# A nanobody against WhiE I from Streptomyces

Target, WhiE I: MQRYAITFRVRPGTEEAVKELLMSYRPPKLHAADGTRLLGGSVFMKDGQIVRMIEIDGTLDGLIEHLSQDASIQEVERRLDEYLVEEDRRAADTPDGARAFFRRALMEHVTTRRAPDRAAAADGASS

Starting nanobody: QVQLQESGGGLVQAGGSLRLSCAASGNTDELYAMGWYRQAPGKEREFVAAIQWDGDTLYADSVKGRFTISRDNAKNTVYLQMNSLKPEDTAVYYCASLQRRYWGQGTQVTVSS

This is the structural model for those sequences.
């Protein structure tokens, strides 16, 4: 399981419209062409800064290609451009522009911590 | 094609409550995200509340803590529970898909002092 996140900023005063947009789009298809699986994700916002976290089983390149080709993701990104600050806007409204945006917005992964399996902990307590 | 039908509007005194319903029919693929908007005379239509298929919600600041959106996916119905109503809540309330592709005809809510 791999986790990736992107971040970008929207203009002040557009936050409610952006939340509505990001909540409203149809989720991307869960299976990429190269076999990468999308396992889940979340979107967060603070002071106009957005973080989108995505969990996968597969490759980063498979994820990026899958999202850049997904019709729902393309539509929401096209509409989002009207709200983004200048430096975060896509260079072109095409799959190439979407791939470039994703790579530019990609956050460095620092660490992941997970809770132990609850069933395994219960078994250990009973032995 | 999706059809949306609002109900539950009416006249209520300030401080009172109403529950709006939105029954949806047709292509259920368009129902993954639904919302309520309102429009008072002479004003632009404004966002009120939204709900996603798996239960995430969003509220306009003006209604937080007073309004609750919910859905019954088995009935393809979305609800807006409106409590502590104020005269400024007076408007025509519209149910919509959150891509704003489909709209209901609206239901009047009038809050008197």
């Amino acid at each position: 399981m791999q986790r990736y996140a992107i971040t970008f900023r929207v203009r002040p005063g557009t936050e409610e419209a952006v939340k509505e947009l990001l909540m409203s789009y149809r989720p991307p298809k869960l299976h990429a062409a190269d076999g990468t699986r999308l396992l889940g994700g979340s979107v967060f916002m603070k002071d106009g800064q957005i973080v989108r976290m995505i969990e996968i089983d597969g490759t980063l390149d498979g994820l990026i290609e899958h999202l850049s080709q997904d019709a729902s993701i393309q539509e929401v990104e096209r509409r989002l451009d009207e709200y983004l600050v200048e430096e975060d806007r896509r260079a072109a409204d095409t799959p190439d522009g979407a791939r470039a945006f994703f790579r530019r917005a990609l956050m460095e992964h620092v660490t992941t911590r997970r809770a132990p399996d609850r069933a395994a902990a219960a078994d250990g307590a009973s032995s | 094609q999706v059809q949306l039908q609002e109900s539950g509007g009416g006249l209520v005194q300030a401080g009172g409550s109403l529950r709006l319903s939105c029954a949806a029919s047709g292509n259920t693929d368009e129902l993954y995200a639904m919302g309520w908007y309102r429009q008072a005379p002479g004003k632009e239509r404004e966002f009120v509340a939204a709900i996603q298929w798996d239960g995430d919600t969003l509220y306009a600041d003006s209604v937080k803590g007073r309004f609750t959106i919910s859905r019954d996916n088995a009935k393809n119905t979305v609800y807006l529970q409106m409590n502590s109503l104020k005269p400024e809540d007076t408007a025509v309330y519209y149910c919509a898909s959150l891509q704003r592709r489909y709209w209901g005809q609206g239901t009047q809510v009038t809050v008197s002092s």

The site on WhiE I comprises the helical residues Glu16, Lys19, Glu20, Leu22, Met23, Ser24 and Arg79, together with the loop residues Tyr25, Arg26 and Pro27. It mixes charged side chains with nonpolar ones, and the nanobody meets it with framework residues as well as its three complementarity-determining regions (CDRs). Numbering runs sequentially along each chain and follows no antibody scheme.

Every structure here, and every gain or loss, is a computed estimate rather than a measurement. Each variant is made from, and compared with, the best design so far. Mutations are always in the nanobody.

## 1. Ala33Leu

Ala33, in CDR1, rests against the target's Ser24. Replacing it with leucine is strongly disfavored by the calculation, and no reliable pose emerges. The likely reason is that a space suited to a methyl group cannot hold a branched, four-carbon side chain.

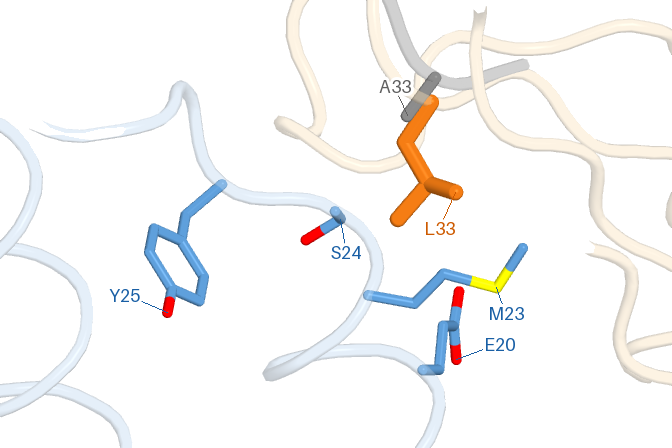
Ala33Leu overlaid on the earlier pose near target Met23 and Ser24, with the old side chain gray, the new one orange and target residues blue. These views use one predicted model apiece and draw its polar contacts as dashes; the text counts only contacts that most of the models share.

## 2. Asp29Ser + Leu98Arg

Asp29 in CDR1 grazes the target's Arg26, while Leu98 in CDR3 lies against its Ser24. The calculation disfavors the pair, and the complex becomes uncertain. Removing an acid near Arg26 or putting a charge in place of a packed leucine could each be costly, but their effects cannot be separated.

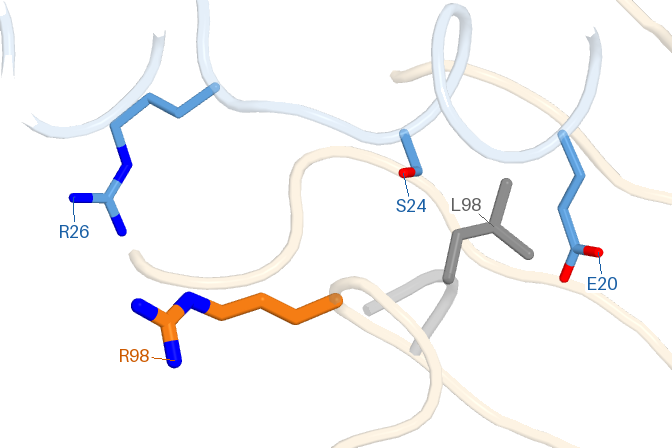
Leu98Arg overlaid on the earlier pose, with target Glu20, Ser24 and Arg26.

## 3. Leu58Pro

Leu58, in CDR2, lies across Lys19, Glu20 and Met23 of the target helix. Proline here is heavily disfavored, leaving no dependable pose. It lacks leucine's reach and restricts the backbone, so it probably gives up packing and may distort the strand.

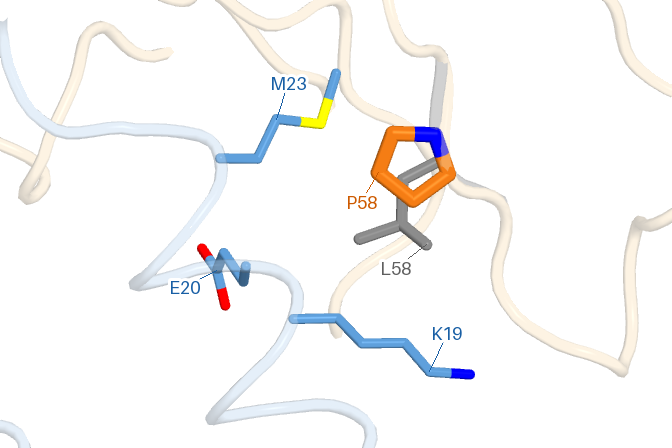
Leu58Pro overlaid on the earlier pose, with target Lys19, Glu20 and Met23.

## 4. Leu58Asp

The same leucine, spanning the target's Lys19, Glu20 and Met23, now becomes aspartate. This too is strongly disfavored, and the nanobody cannot be placed with confidence. An acid might in principle pair with Lys19, but it would also sit near Glu20 and offer little nonpolar surface to Met23.

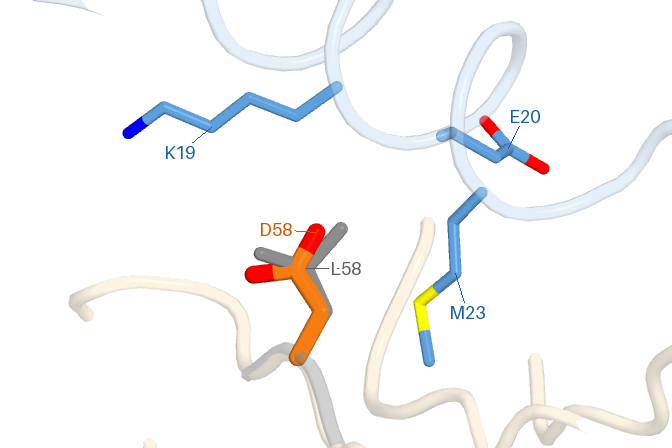
Leu58Asp overlaid on the earlier pose, with target Lys19, Glu20 and Met23.

## 5. Arg100Lys

Arg100, in CDR3, forms a salt bridge with the target's Glu20 but also lies near its positively charged Arg79. The calculation favors lysine, and the mutation is carried forward. Lys100 makes no persistent target contact in this model, while Leu98 gains packing against Met23. Relief of repulsion from Arg79, along with that packing, may outweigh the lost salt bridge.

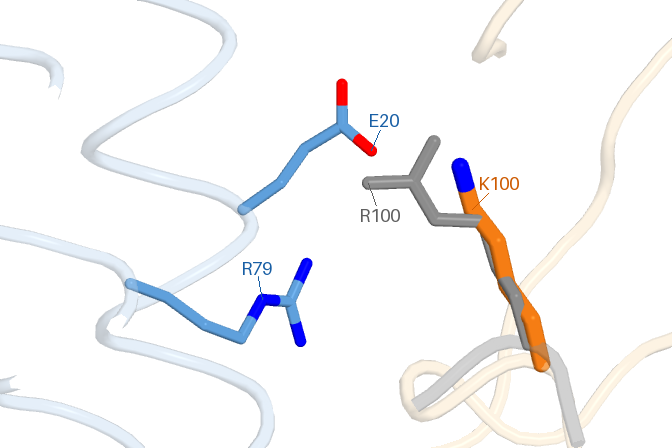
Arg100Lys, with target Glu20 and Arg79.

## 6. Ala50Tyr + Gln52Phe

Both CDR2 residues face the target's Met23: Ala50 brushes it, and Gln52 packs against it and hydrogen-bonds to its backbone. The double mutation is strongly disfavored and yields no trustworthy pose. Aromatic rings often suit methionine, but these may crowd it, and phenylalanine cannot make glutamine's side-chain hydrogen bond. Either mutation could be responsible.

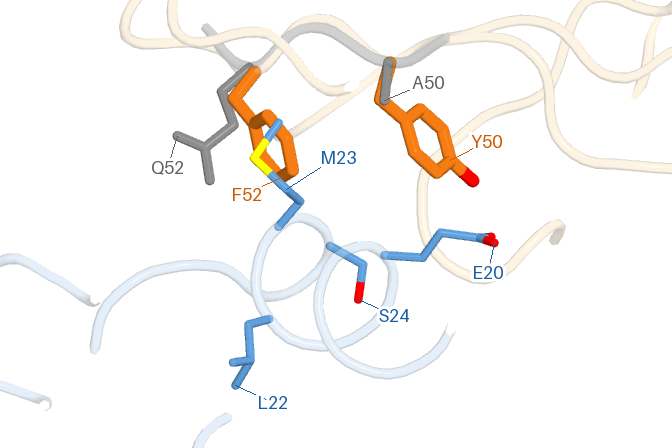
Ala50Tyr + Gln52Phe overlaid on the earlier pose, with target Leu22, Met23 and Ser24.

## 7. Asp56Asn

Asp56, in CDR2, makes only glancing contact with the target's Met23. Its neutral counterpart, asparagine, is favored by the calculation and retained. Asn56 touches Met23 just as lightly, so its contacts do not explain the gain. A neutral amide may simply be easier to accommodate beside a nonpolar residue.

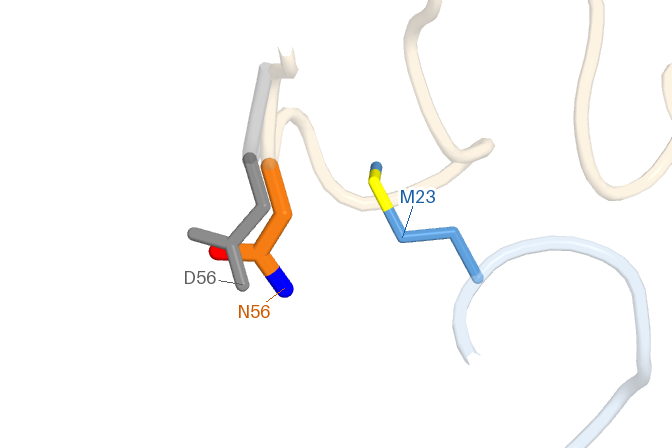
Asp56Asn, with target Met23.

## 8. Trp53Tyr + Gln99Arg

Trp53 in CDR2 has no lasting contact with the target. Gln99 in CDR3 packs against the target's Ser24 and Tyr25 and hydrogen-bonds to the Ser24 backbone. The calculation favors the combination, and both mutations join the best design so far.

Tyr53 likewise stays clear of the target, whereas Arg99 lies against Tyr25 and hydrogen-bonds through its own backbone to Arg79. Elsewhere, Asp29 forms a salt bridge with Arg26, and Ala50 packs on Met23 as Leu98 leaves it. Arg101 takes over a salt bridge to Glu20 that Lys100 had made in the preceding design. This rearrangement plausibly underlies the gain, though neither mutation can be credited alone.

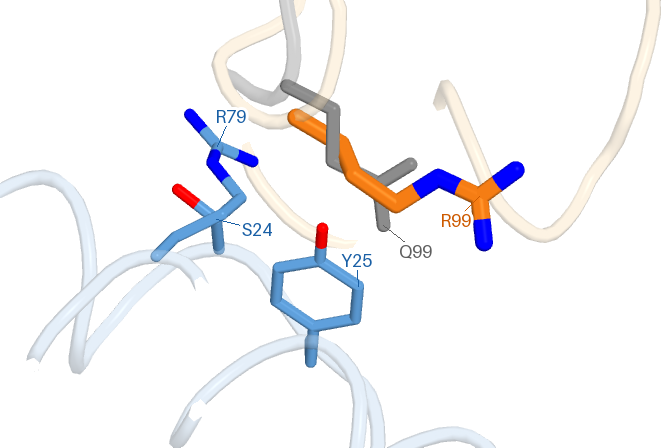
Gln99Arg, with target Ser24, Tyr25 and Arg79.

## 9. Ala33Val

Ala33, still against the target's Ser24, is enlarged to valine. The result is strongly disfavored. Val33 keeps the Ser24 contact, but Tyr32 loses Tyr25, the framework's Phe47 loses Glu16, and Arg99 loses its bond to Arg79. The nanobody's Lys64 also nears the like-charged Lys19. Even this modest bulk appears to shift the whole binder.

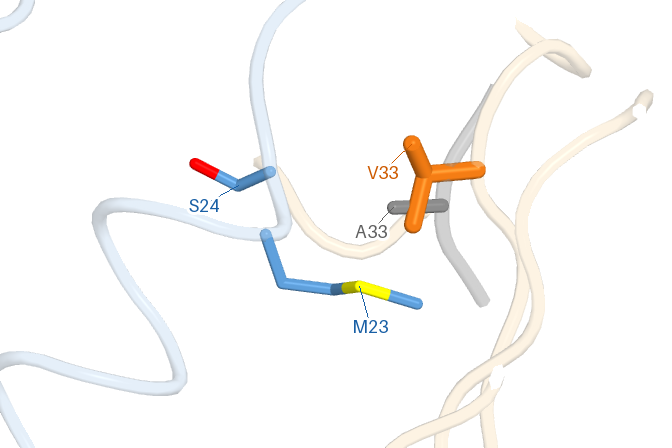
Ala33Val, with target Met23 and Ser24.

## 10. Ala33His

Histidine puts a polar ring where Ala33 meets the target's Ser24. The calculation disfavors it by a wide margin, despite new contacts. His33 packs on Ser24 and Tyr25 and hydrogen-bonds to the Tyr25 backbone, while Leu98 regains Met23 and Lys100 pairs with Glu20. However, Asp29 loses Arg26, Tyr32 loses Tyr25 and Ala50 loses Met23. The ring seems to make its contacts at its neighbors' expense.

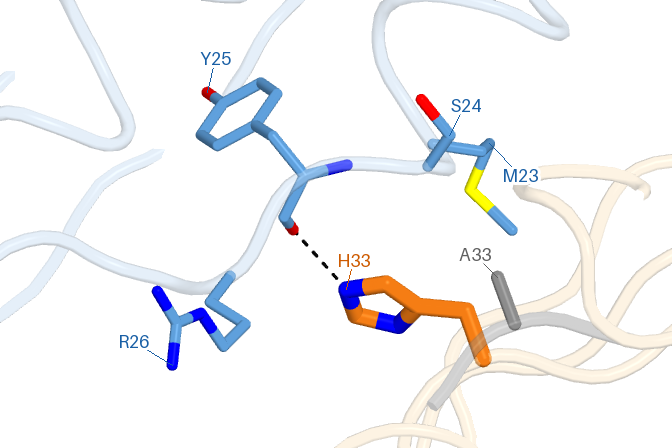
Ala33His, with target Met23, Ser24, Tyr25 and Arg26.

## 11. Ala33Ile

Isoleucine is next to replace the methyl group facing the target's Ser24. It is strongly disfavored, and no convincing pose is found. Leucine, valine, histidine and isoleucine differ in shape and polarity but all exceed alanine in size, which points to lack of room as the common cause.

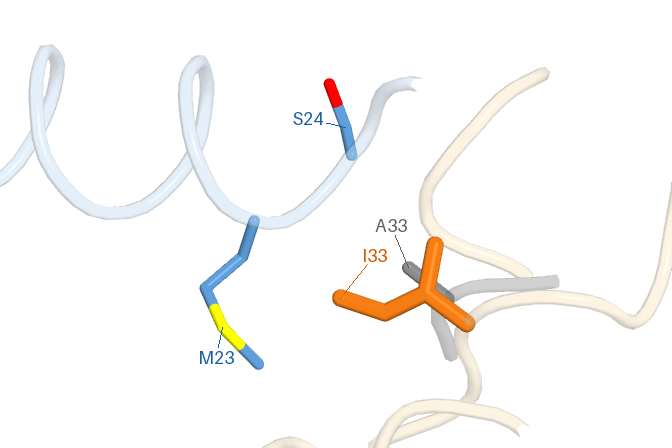
Ala33Ile, with target Met23 and Ser24.

## 12. Arg99Leu

Arg99 packs against the target's Tyr25, and its backbone bonds to Arg79. Leucine is disfavored by the calculation. Leu99 rests on Ser24 instead, with neither former contact, and Ala50 comes away from Met23. Arginine's long side chain probably reaches Tyr25 better and helps position the CDR3 backbone.

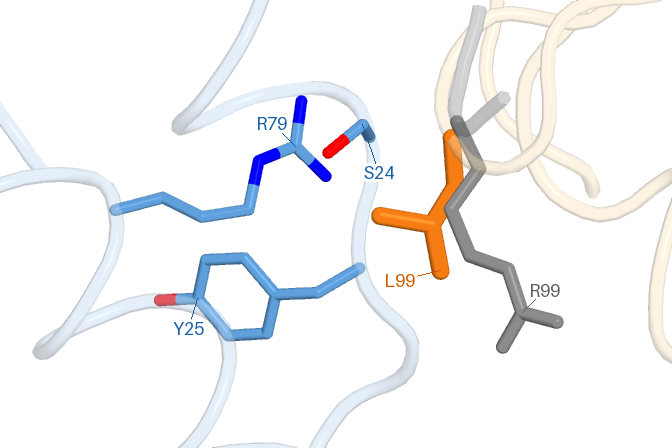
Arg99Leu, with target Ser24, Tyr25 and Arg79.

## 13. Gln52Leu

Gln52 both packs on the target's Met23 and hydrogen-bonds to its backbone. The calculation strongly disfavors leucine, for which the pose is unresolved. Leucine is similar in size but, like the phenylalanine tried earlier, has no polar group, suggesting that the hydrogen bond matters more than added hydrophobicity.

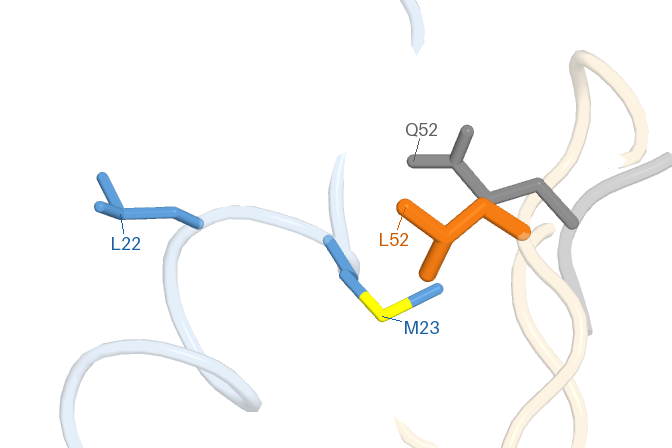
Gln52Leu overlaid on the earlier pose, with target Leu22 and Met23.

## 14. Ala50Met

Ala50 sits against the target's Met23. Lengthening it to methionine is heavily disfavored. Met50 keeps that contact, Asn56 packs on Met23, Leu58 regains Glu20, and Arg99 finds a salt bridge with the target's Glu75. Yet the Arg99 bond to Arg79 and the Arg101 salt bridge to Glu20 disappear. The extra bulk probably reseats the nanobody, as tyrosine may also have done here.

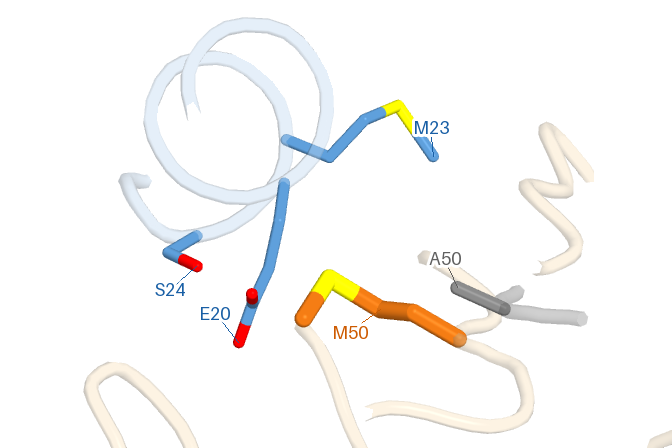
Ala50Met, with target Glu20, Met23 and Ser24.

## 15. Tyr32Val

Tyr32, in CDR1, covers Tyr25, Arg26 and Pro27 of the target loop. Valine is strongly disfavored by the calculation. It reaches only Arg26, and the losses spread: Asp29 gives up its salt bridge to Arg26, Ala33 its packing on Ser24, and the framework's Tyr37 its packing on Glu20. The broad ring apparently steadies much of the interface.

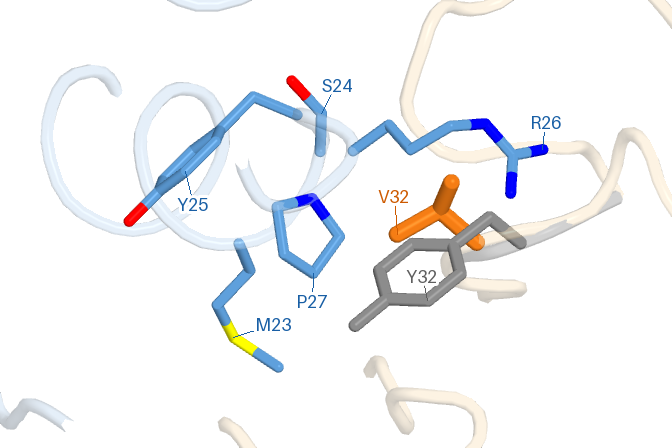
Tyr32Val, with target Tyr25, Arg26 and Pro27.

## 16. Leu58Glu

In the best design so far, Leu58 contacts the target's Lys19 and Met23. The calculation strongly disfavors glutamate and settles on no clear pose. Greater reach than aspartate does not help, which suggests that this spot needs nonpolar packing more than a charge partner for Lys19.

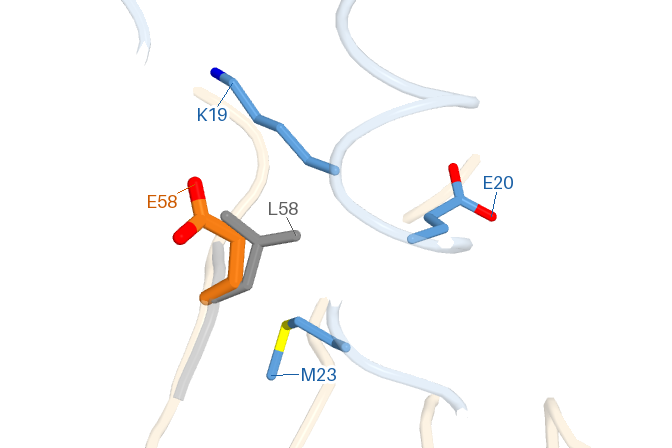
Leu58Glu overlaid on the earlier pose, with target Lys19, Glu20 and Met23.

## 17. Leu58Tyr + Leu98Val

Leu58 lies on the target's Lys19 and Met23, and Leu98 on its Glu20 and Ser24. Changing both is strongly disfavored, and the arrangement of the complex is left in doubt. Tyrosine may be too large for one site or valine too short for the other; this variant cannot tell which.

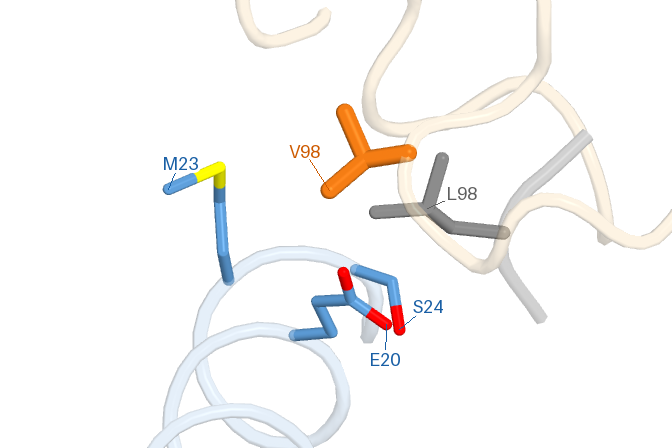
Leu98Val, with target Glu20, Met23 and Ser24.

## 18. Asp29Gly + Leu98Ser

Asp29 holds a salt bridge to the target's Arg26, and Leu98 packs on its Glu20 and Ser24. The calculation heavily disfavors this pair. Gly29 bonds to Arg26 through its backbone, and Ser98 only skims Ser24. Arg99 gains Ser24 and Lys100 pairs with Glu20, but Ala33 loses Ser24, Ala50 loses Met23, Arg99 loses Arg79, and Lys64 approaches Lys19. Either mutation may have loosened the fit.

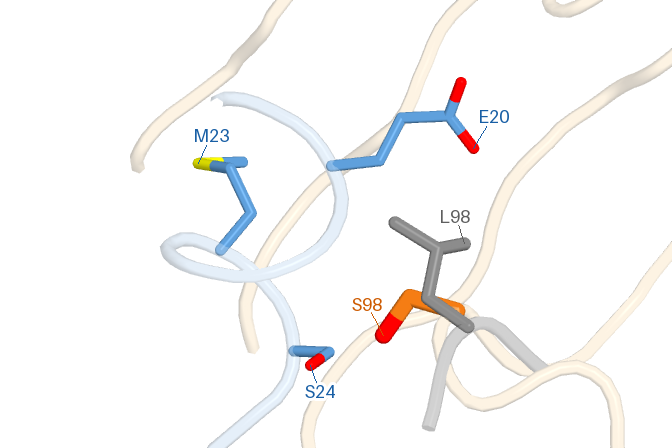
Leu98Ser, with target Glu20, Met23 and Ser24.

## 19. Arg99Ile

Isoleucine replaces Arg99, which contacts the target's Tyr25 and, through its backbone, Arg79. The mutation is disfavored. Ile99 makes only slight contact with Ser24, both the Asp29–Arg26 and Arg101–Glu20 salt bridges vanish, and Ala50 leaves Met23. As with leucine, a shorter nonpolar side chain seems unable to hold the arrangement that arginine supports.

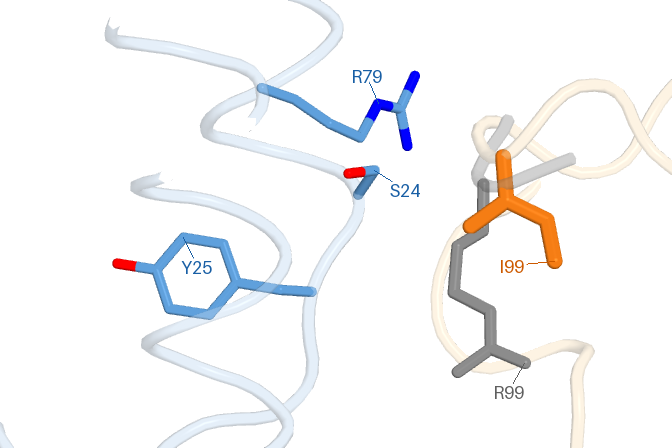
Arg99Ile, with target Ser24, Tyr25 and Arg79.

## The resulting design and what the target wants

The best design overall is variant 8, carrying Trp53Tyr + Asp56Asn + Gln99Arg + Arg100Lys. The calculation strongly favors it over the starting nanobody and predicts its interface with confidence.

Final nanobody: QVQLQESGGGLVQAGGSLRLSCAASGNTDELYAMGWYRQAPGKEREFVAAIQYDGNTLYADSVKGRFTISRDNAKNTVYLQMNSLKPEDTAVYYCASLRKRYWGQGTQVTVSS

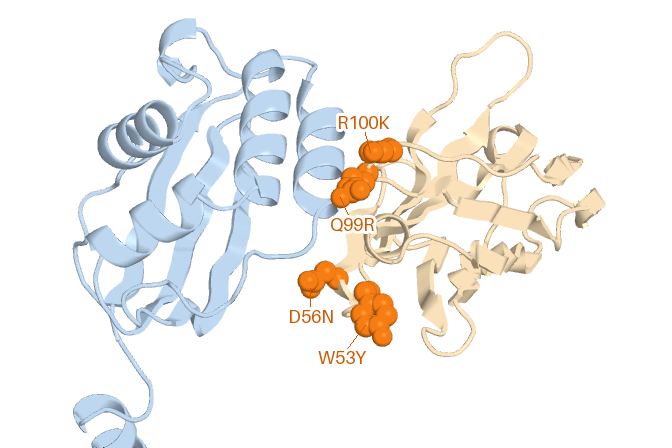
The final complex, with the target pale blue, the nanobody pale orange and side chains that differ from the start as orange spheres.

The predictions favor a close fit around the target's Met23 and Ser24. That means small alanines at nanobody positions 33 and 50, a glutamine at 52 to hydrogen-bond to the Met23 backbone, and a nonpolar leucine at 58 across Lys19 and Met23. Leu98 and Asp29 also appear worth keeping, although neither was mutated alone.

At the target loop, the predictions favor the broad ring of Tyr32, with Asp29 and the Thr28 backbone engaging Arg26, and a long arginine at 99 against Tyr25. Target Glu20 is met by Arg101 and the framework residues Tyr37 and Phe47, none of which was varied. At the margins, neutral asparagine is preferred to aspartate at 56, and lysine to arginine at 100.

On these predictions, the things to avoid are bulk at 33 or 50, a nonpolar replacement at 52, acids or proline at 58, and shorter aliphatic side chains at 32 or 99. A new contact is of little value here if it displaces those around it.